Nanobody substitutions against a Marinobacter YHS domain protein

The target was the YHS domain-containing (seleno)protein from Marinobacter, possibly a single domain of it: MGVTWRFASAENRAKFETNPEAYAPVYGGYCAWAVSQGYLAKGDPKHWTVRDGKLYLNYNQDIQDRWLADTENFIRLGNENWPAVLER

The starting binder was this nanobody, numbered sequentially rather than by an antibody scheme: QVQLVESGGGLVQAGGSLRLSCAASGSSISIYVMGWYRQAPGKQRDFLAVINVAGTTTYADSVKGRFTISRDNAKNTAYLQMNSLKVEDTAVYYCAATDFSPEITDYWGQGTQVTVSS

Predicted starting complex, target first:
Amino acid sequence: MGVTWRFASAENRAKFETNPEAYAPVYGGYCAWAVSQGYLAKGDPKHWTVRDGKLYLNYNQDIQDRWLADTENFIRLGNENWPAVLER
Amino acid sequence: QVQLVESGGGLVQAGGSLRLSCAASGSSISIYVMGWYRQAPGKQRDFLAVINVAGTTTYADSVKGRFTISRDNAKNTAYLQMNSLKVEDTAVYYCAATDFSPEITDYWGQGTQVTVSS
Repeated sequence: MGVTWRFASAENRAKFETNPEAYAPVYGGYCAWAVSQGYLAKGDPKHWTVRDGKLYLNYNQDIQDRWLADTENFIRLGNENWPAVLER
Repeated sequence: QVQLVESGGGLVQAGGSLRLSCAASGSSISIYVMGWYRQAPGKQRDFLAVINVAGTTTYADSVKGRFTISRDNAKNTAYLQMNSLKVEDTAVYYCAATDFSPEITDYWGQGTQVTVSS
């Protein structure tokens, strides 16, 4: 269920142009792991994950691996913290 | 800034239990996300568990149900209770304190060896 998948470049571009909000990063492009912990940190476009049609960014490879180790719970926590975390 | 020292490692038979401690100095852990990680020889460091400042915990699937992370801010210490240990749990265990402002920075302990024998 937590399968990270990739699209061919042309297919990815076509899907983005048809529905750009579906591929806008969640959490305003902030690091998904940081948001799950109640903090803001920049997301790096090189460390992206698409899951259930939503685009997540993470700070670096180490943080992305940490997030992927329990993606379901980190997404749940991140959704609980967003957007209130912006007021911190 | 914060200095971390792990303790409680050692040799244990499979099925046994160990409790690791991560004692902090130089800063209060109350402002950090505390985490436990491990690294077997020749392997990358693996995430095991984190506990945030509110006390919410998250675990890697490989240890969920067997390991429990906790924190005691008054003692400036984080803990990892490890039950039902398996030979594949053999590794050096590290704690880390994570600071988010404005960059994510991990402060690591020196590690403590855990060896699980069959």

All structures and outcomes here came from a structure prediction model's assessment of the interface, not from measurement.

The first variant, V33I in CDR1, was disfavored by the calculation. Valine had rested against target W33 and Q37, whereas isoleucine met target Y39 instead. The extra methyl group may have been too much for the original niche.

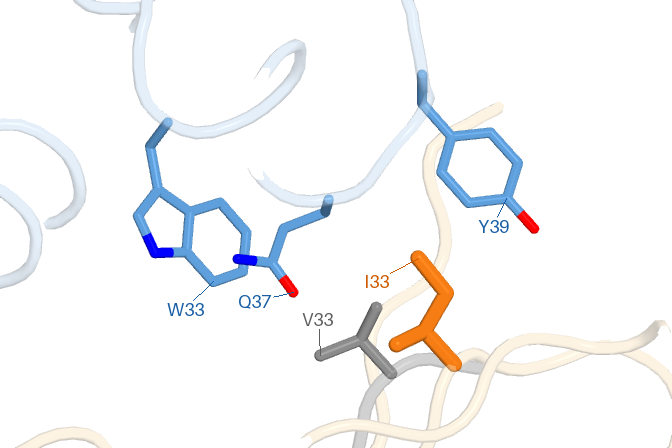
V33I beside target W33, Q37 and Y39, with the old side chain gray, the new one orange and target residues blue. Only one of the repeated predictions is pictured each time, with dashes for its possible hydrogen bonds; only those that persist from model to model count as bonds in the text.

V53W/T58W/E103M was strongly disfavored. In CDR2, V53 had grazed target Y39 and T58 had lain against target D70 and F74, while E103 in CDR3 had hydrogen-bonded to target Y59. The variant could not be placed reliably, so crowding by the two tryptophans was only a possible cause.

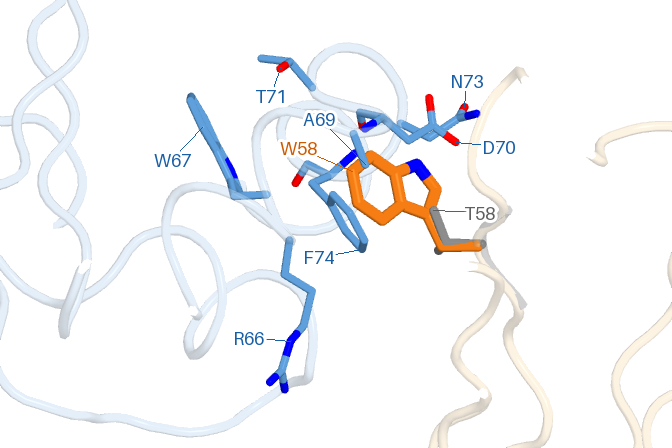
T58W laid onto the earlier pose, near target D70, N73 and F74.

The calculation disfavored I31V/E103F. Position 31 in CDR1 only brushed target Y39 with either residue. Phenylalanine at 103 lost glutamate's hydrogen bond to target Y59 and hardly reached that ring, so no aromatic packing made up for the loss.

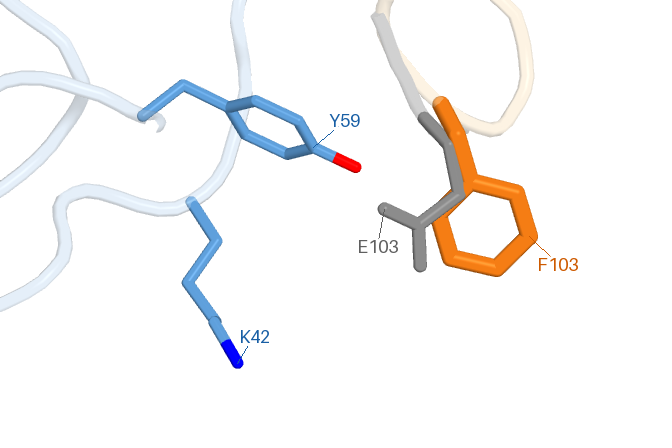
E103F with target K42 and Y59.

N52G/T58V/E103P was heavily disfavored, and no dependable complex emerged. N52 in CDR2 had only skimmed target Q37. Valine removed a hydroxyl beside target D70, and proline removed the hydrogen-bonding partner of target Y59. Glycine and proline could also have altered the loop shapes.

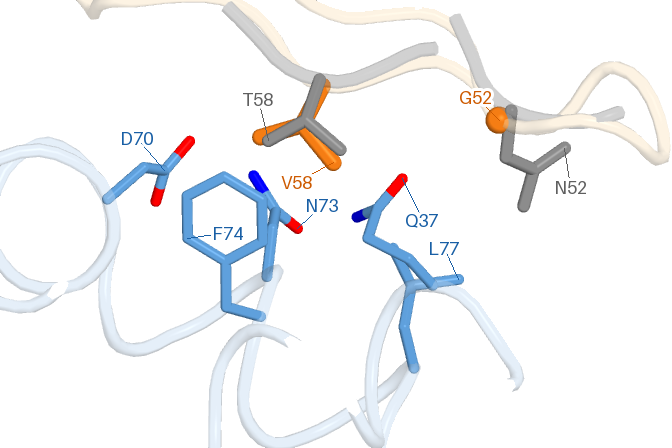
T58V and N52G with target Q37, D70, N73 and F74.

I31M/N52L/V53R was disfavored. L52 gained packing against target Y39, as did binder V33, but M31 had no stable partner and R53 stayed marginal. Framework Y37 lost its hydrogen bond to target R66, and T58 left target F74. These losses apparently outweighed the gains.

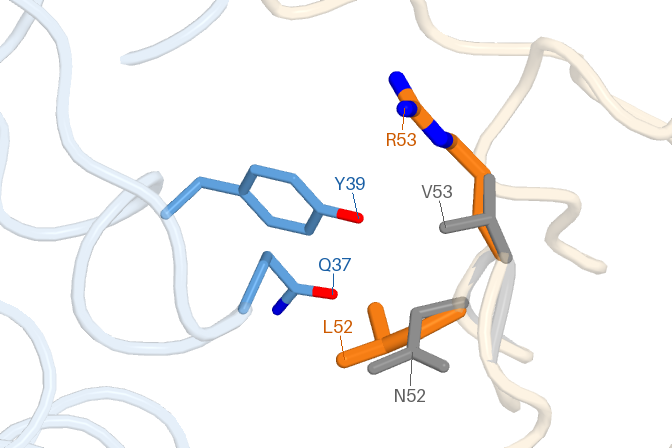
N52L and V53R near target Q37 and Y39, with the old binder laid onto the new pose.

V33F/E103Y/D106N was disfavored by a wide margin and gave no trustworthy structure. It put a large ring where V33 had met target W33 and Q37, replaced the glutamate bonded to target Y59, and removed the charge behind the salt bridge from CDR3 D106 to target R66. Any of these could have contributed.

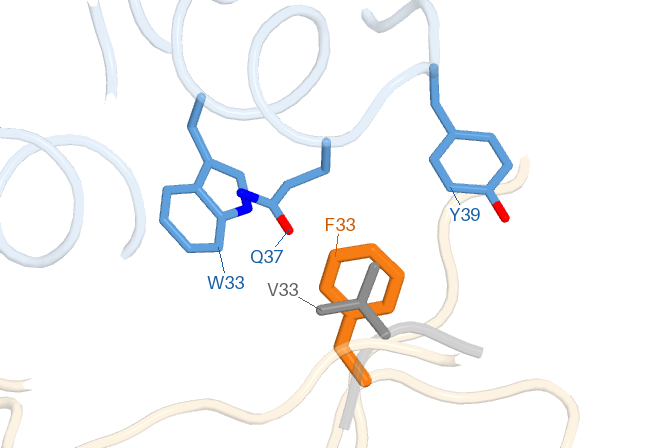
V33F with target W33, Q37 and Y39.

F100W, in CDR3, was strongly disfavored on its own. Phenylalanine had nestled among target W33, A34, Q37 and Y39, and with tryptophan the binder had no convincing placement. The site probably suited the size and shape of a phenyl ring, so being aromatic was not enough.

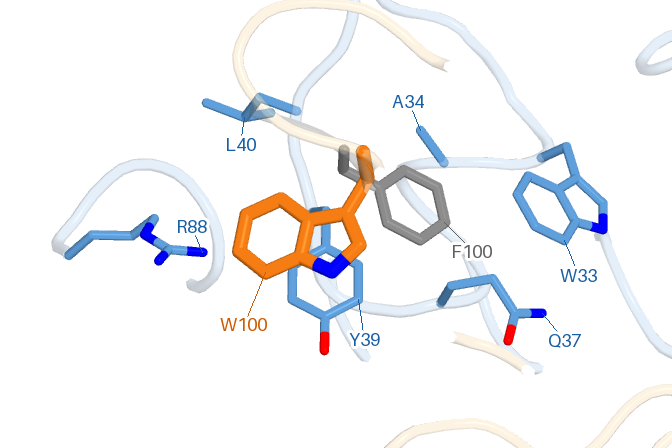
F100W among target W33, A34, Q37 and Y39.

T58S was favored by the calculation and replaced the starting design as the baseline. Threonine had simply packed against target D70 and F74. Serine kept the F74 contact and hydrogen-bonded to target D70 and N73, while the backbone of binder Y59 also bonded to D70. Removing the methyl group plausibly let the hydroxyl and nearby backbone approach these polar partners.

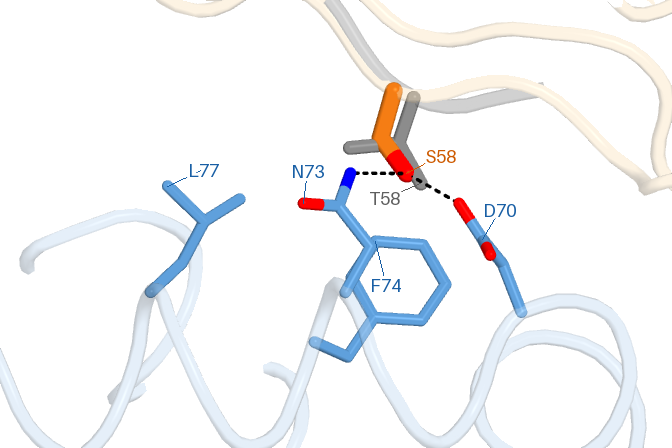
T58S with target D70, N73, F74 and L77.

Against this baseline, V50L/S58L/F100N was sharply disfavored, leaving the binding mode unresolved. It enlarged a CDR2 residue resting on target F74, removed serine's hydrogen-bonding hydroxyl, and put a small polar amide in the phenyl ring's site by target W33 and Y39. The three effects could not be separated.

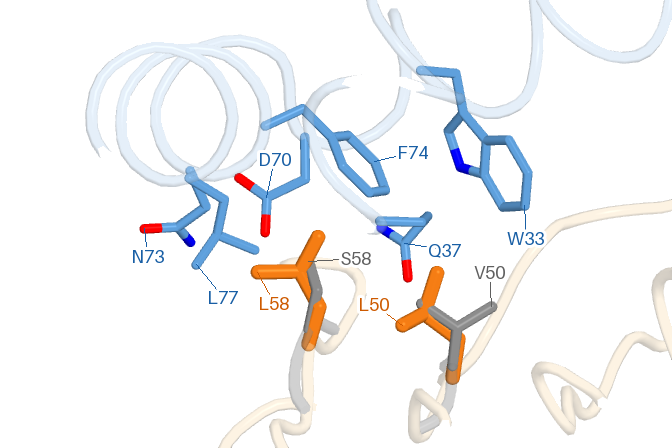
S58L and V50L with target W33, D70, N73 and F74.

The calculation strongly disfavored S58T/F100W/I104V and found no reliable arrangement for it. The variant reversed the serine gain and shortened CDR3 I104, which had contacted target A41, Y59 and I63. Since F100W alone had been so damaging, this said little about valine at 104.

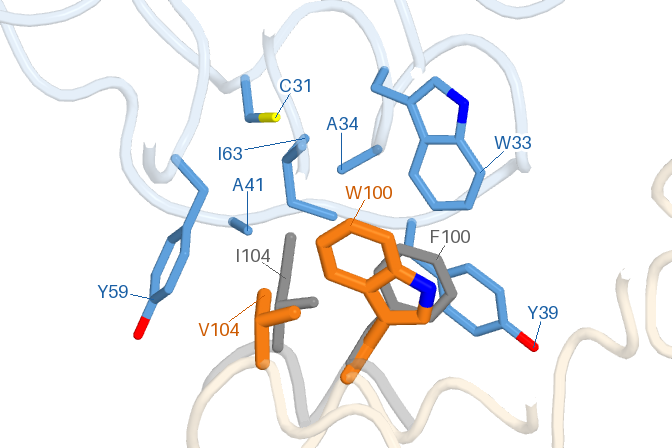
F100W and I104V with target W33, Y39, A41, Y59 and I63.

Y59K/T98E was also heavily disfavored, with no credible complex to inspect. Binder Y59 had bonded to target D70 through its backbone, which lysine could in principle retain. T98 in CDR3 had lain against target W33, where burying a carboxylate might have been costly.

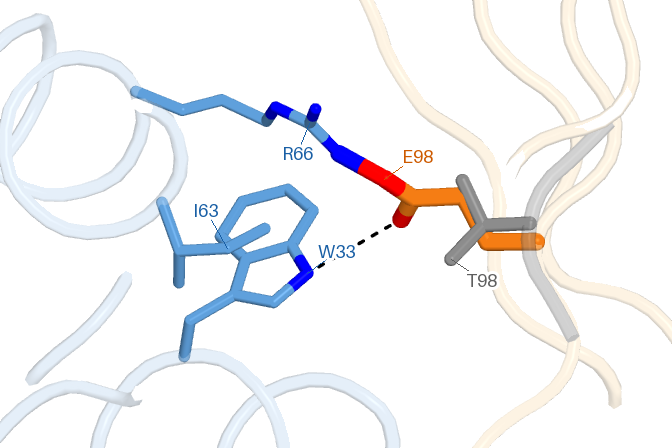
T98E with target W33, I63 and R66.

P102D was neither favored nor disfavored, and the baseline stood. Neither residue at this CDR3 position held a lasting contact, yet the binder shifted. Binder V33 traded target Q37 for Y39, and framework Q44 reached target A69. Framework Y37 lost its hydrogen bond to target R66, F47 lost its packing there, and D46 approached the like-charged target D70. The gains and losses seemed to cancel.

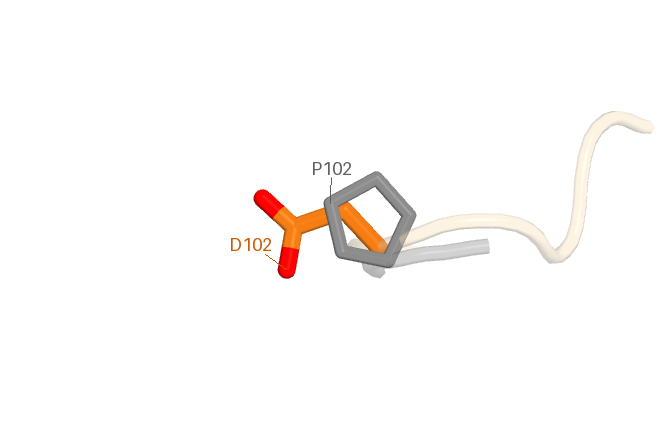
P102D, with no target residue close enough to be drawn.

P102D/E103G was favored and became the baseline. Glycine gave up the hydrogen bond and packing with target Y59, which both new residues only brushed, and the binder shifted much as with P102D alone. That comparison pointed to E103G as the source of the gain, at least alongside D102. The contacts did not explain it, although glycine may have relaxed the loop or avoided adjacent negative charges.

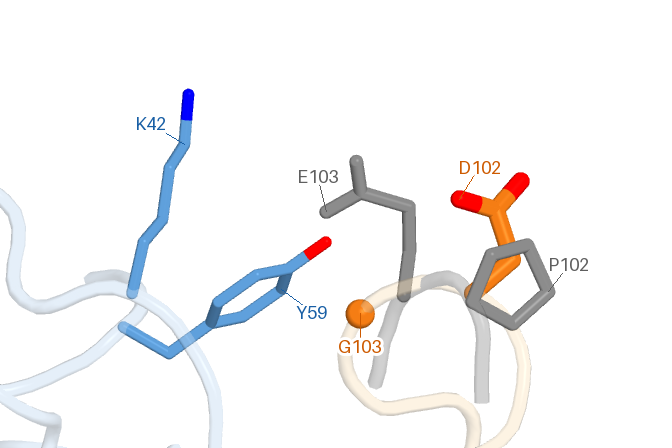
E103G and P102D with target K42 and Y59.

The calculation disfavored Y59S/I104A. In the shifted baseline, the backbone of binder Y59 had bonded to target R76, whereas serine merely grazed target D70. Alanine at 104 kept target Y59 and I63 but lost W33 and A41, suggesting an underfilled hydrophobic site. The binder moved again and regained the bond from Y37 to target R66, which did not compensate.

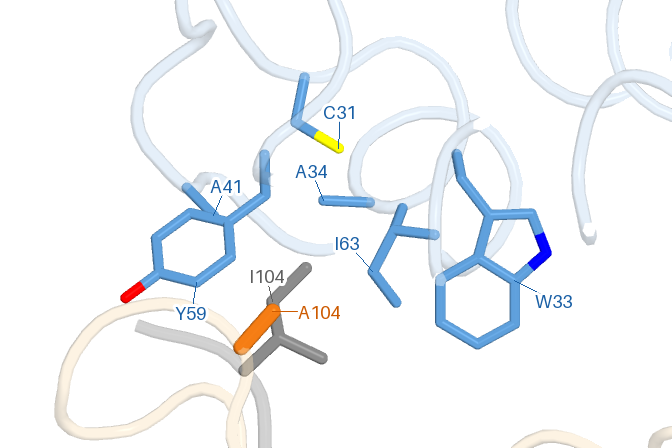
I104A with target W33, A41, Y59 and I63.

M34I/T56D/S101T was favored, and all three substitutions entered the baseline. D56 in CDR2 lay against target L77, where T56 had by then lost steady contact, while positions 34 and 101 had no stable partner before or after. The binder repositioned, restoring V33 against target W33 and Q37 and the Y37 bond to target R66, and moving D46 away from target D70. This reseating may have mattered more than the unlikely pairing of aspartate with leucine, but no single substitution could be credited.

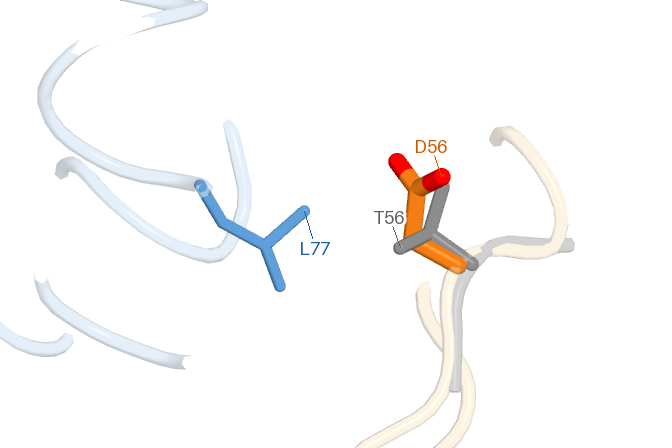
T56D near target L77, with the old binder laid onto the new pose.

D56T/I104Y was strongly disfavored and could not be positioned with confidence. Besides undoing the change next to target L77, it put a bulky phenol where isoleucine had fitted among target W33, A41, Y59 and I63, possibly overfilling that site.

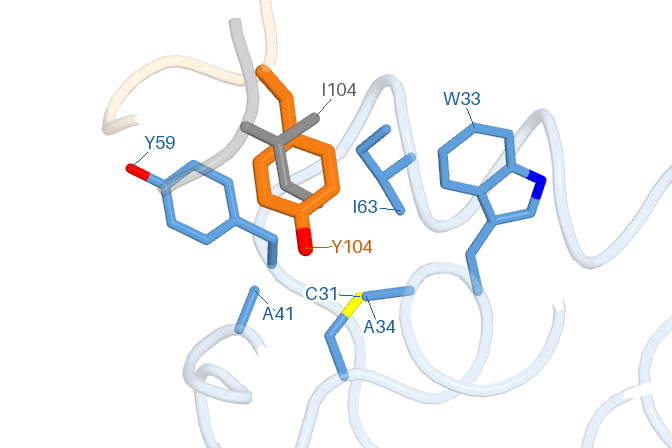
I104Y with target W33, A41, Y59 and I63.

F100I/I104L was disfavored by a large margin. I100 retained only target Y39, losing W33, A34 and Q37, and L104 kept target A41, Y59 and I63 but also lost W33. New hydrogen bonds from binder S58, T98 and the G103 backbone did not offset this, which suggested that packing around target W33 counted for more.

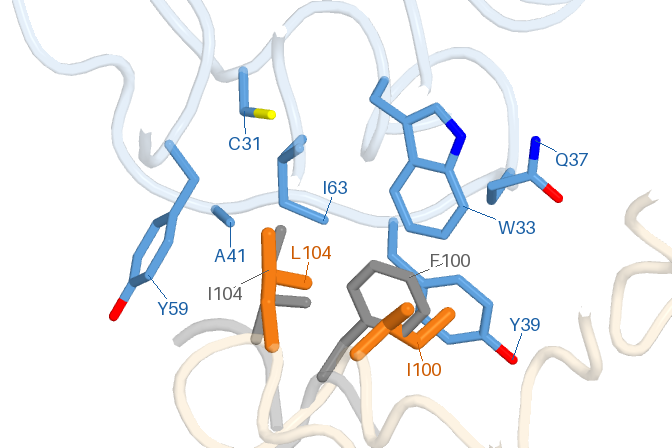
I104L and F100I with target W33, Q37, Y39, A41, Y59 and I63.

The best design overall carried M34I/T56D/T58S/S101T/P102D/E103G. It was strongly favored over the start, and its interface was predicted with confidence.

Its sequence was: QVQLVESGGGLVQAGGSLRLSCAASGSSISIYVIGWYRQAPGKQRDFLAVINVAGDTSYADSVKGRFTISRDNAKNTAYLQMNSLKVEDTAVYYCAATDFTDGITDYWGQGTQVTVSS

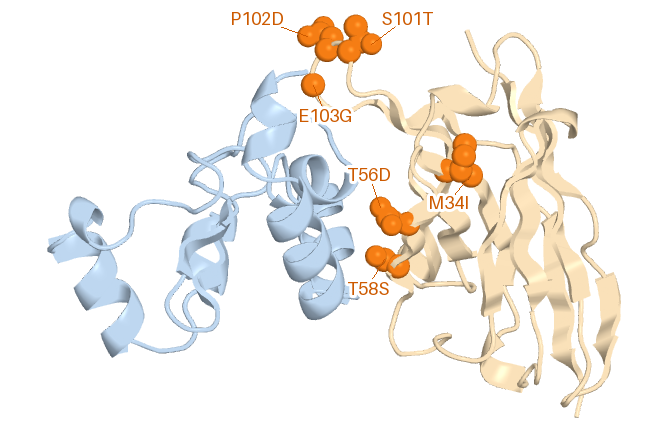
The final complex, with the target pale blue, the binder pale orange and side chains that differ from the start as orange spheres.

Taken together, the predictions favored a binder that surrounded target W33 with closely fitted side chains: valine at 33, threonine at 98, phenylalanine at 100 and isoleucine at 104. Binder F47 and V50 covered a second hydrophobic patch at target F74, while Y37 and D106 held target R66 by a hydrogen bond and a salt bridge.

Near target D70 and N73, the predictions favored a small polar serine at 58, supported by backbone hydrogen bonds from binder T57 and Y59 and a salt bridge from K64. Glycine at 103 was favored alongside D102, and aspartate at 56 together with I34 and T101. The clearest changes to avoid were larger residues at 33 and 100. Bulk at 58, non-aromatic residues at 100, a charge at 98, a neutral residue at 106 and replacements for I104 were also disfavored, though each was tested only in combination with other substitutions.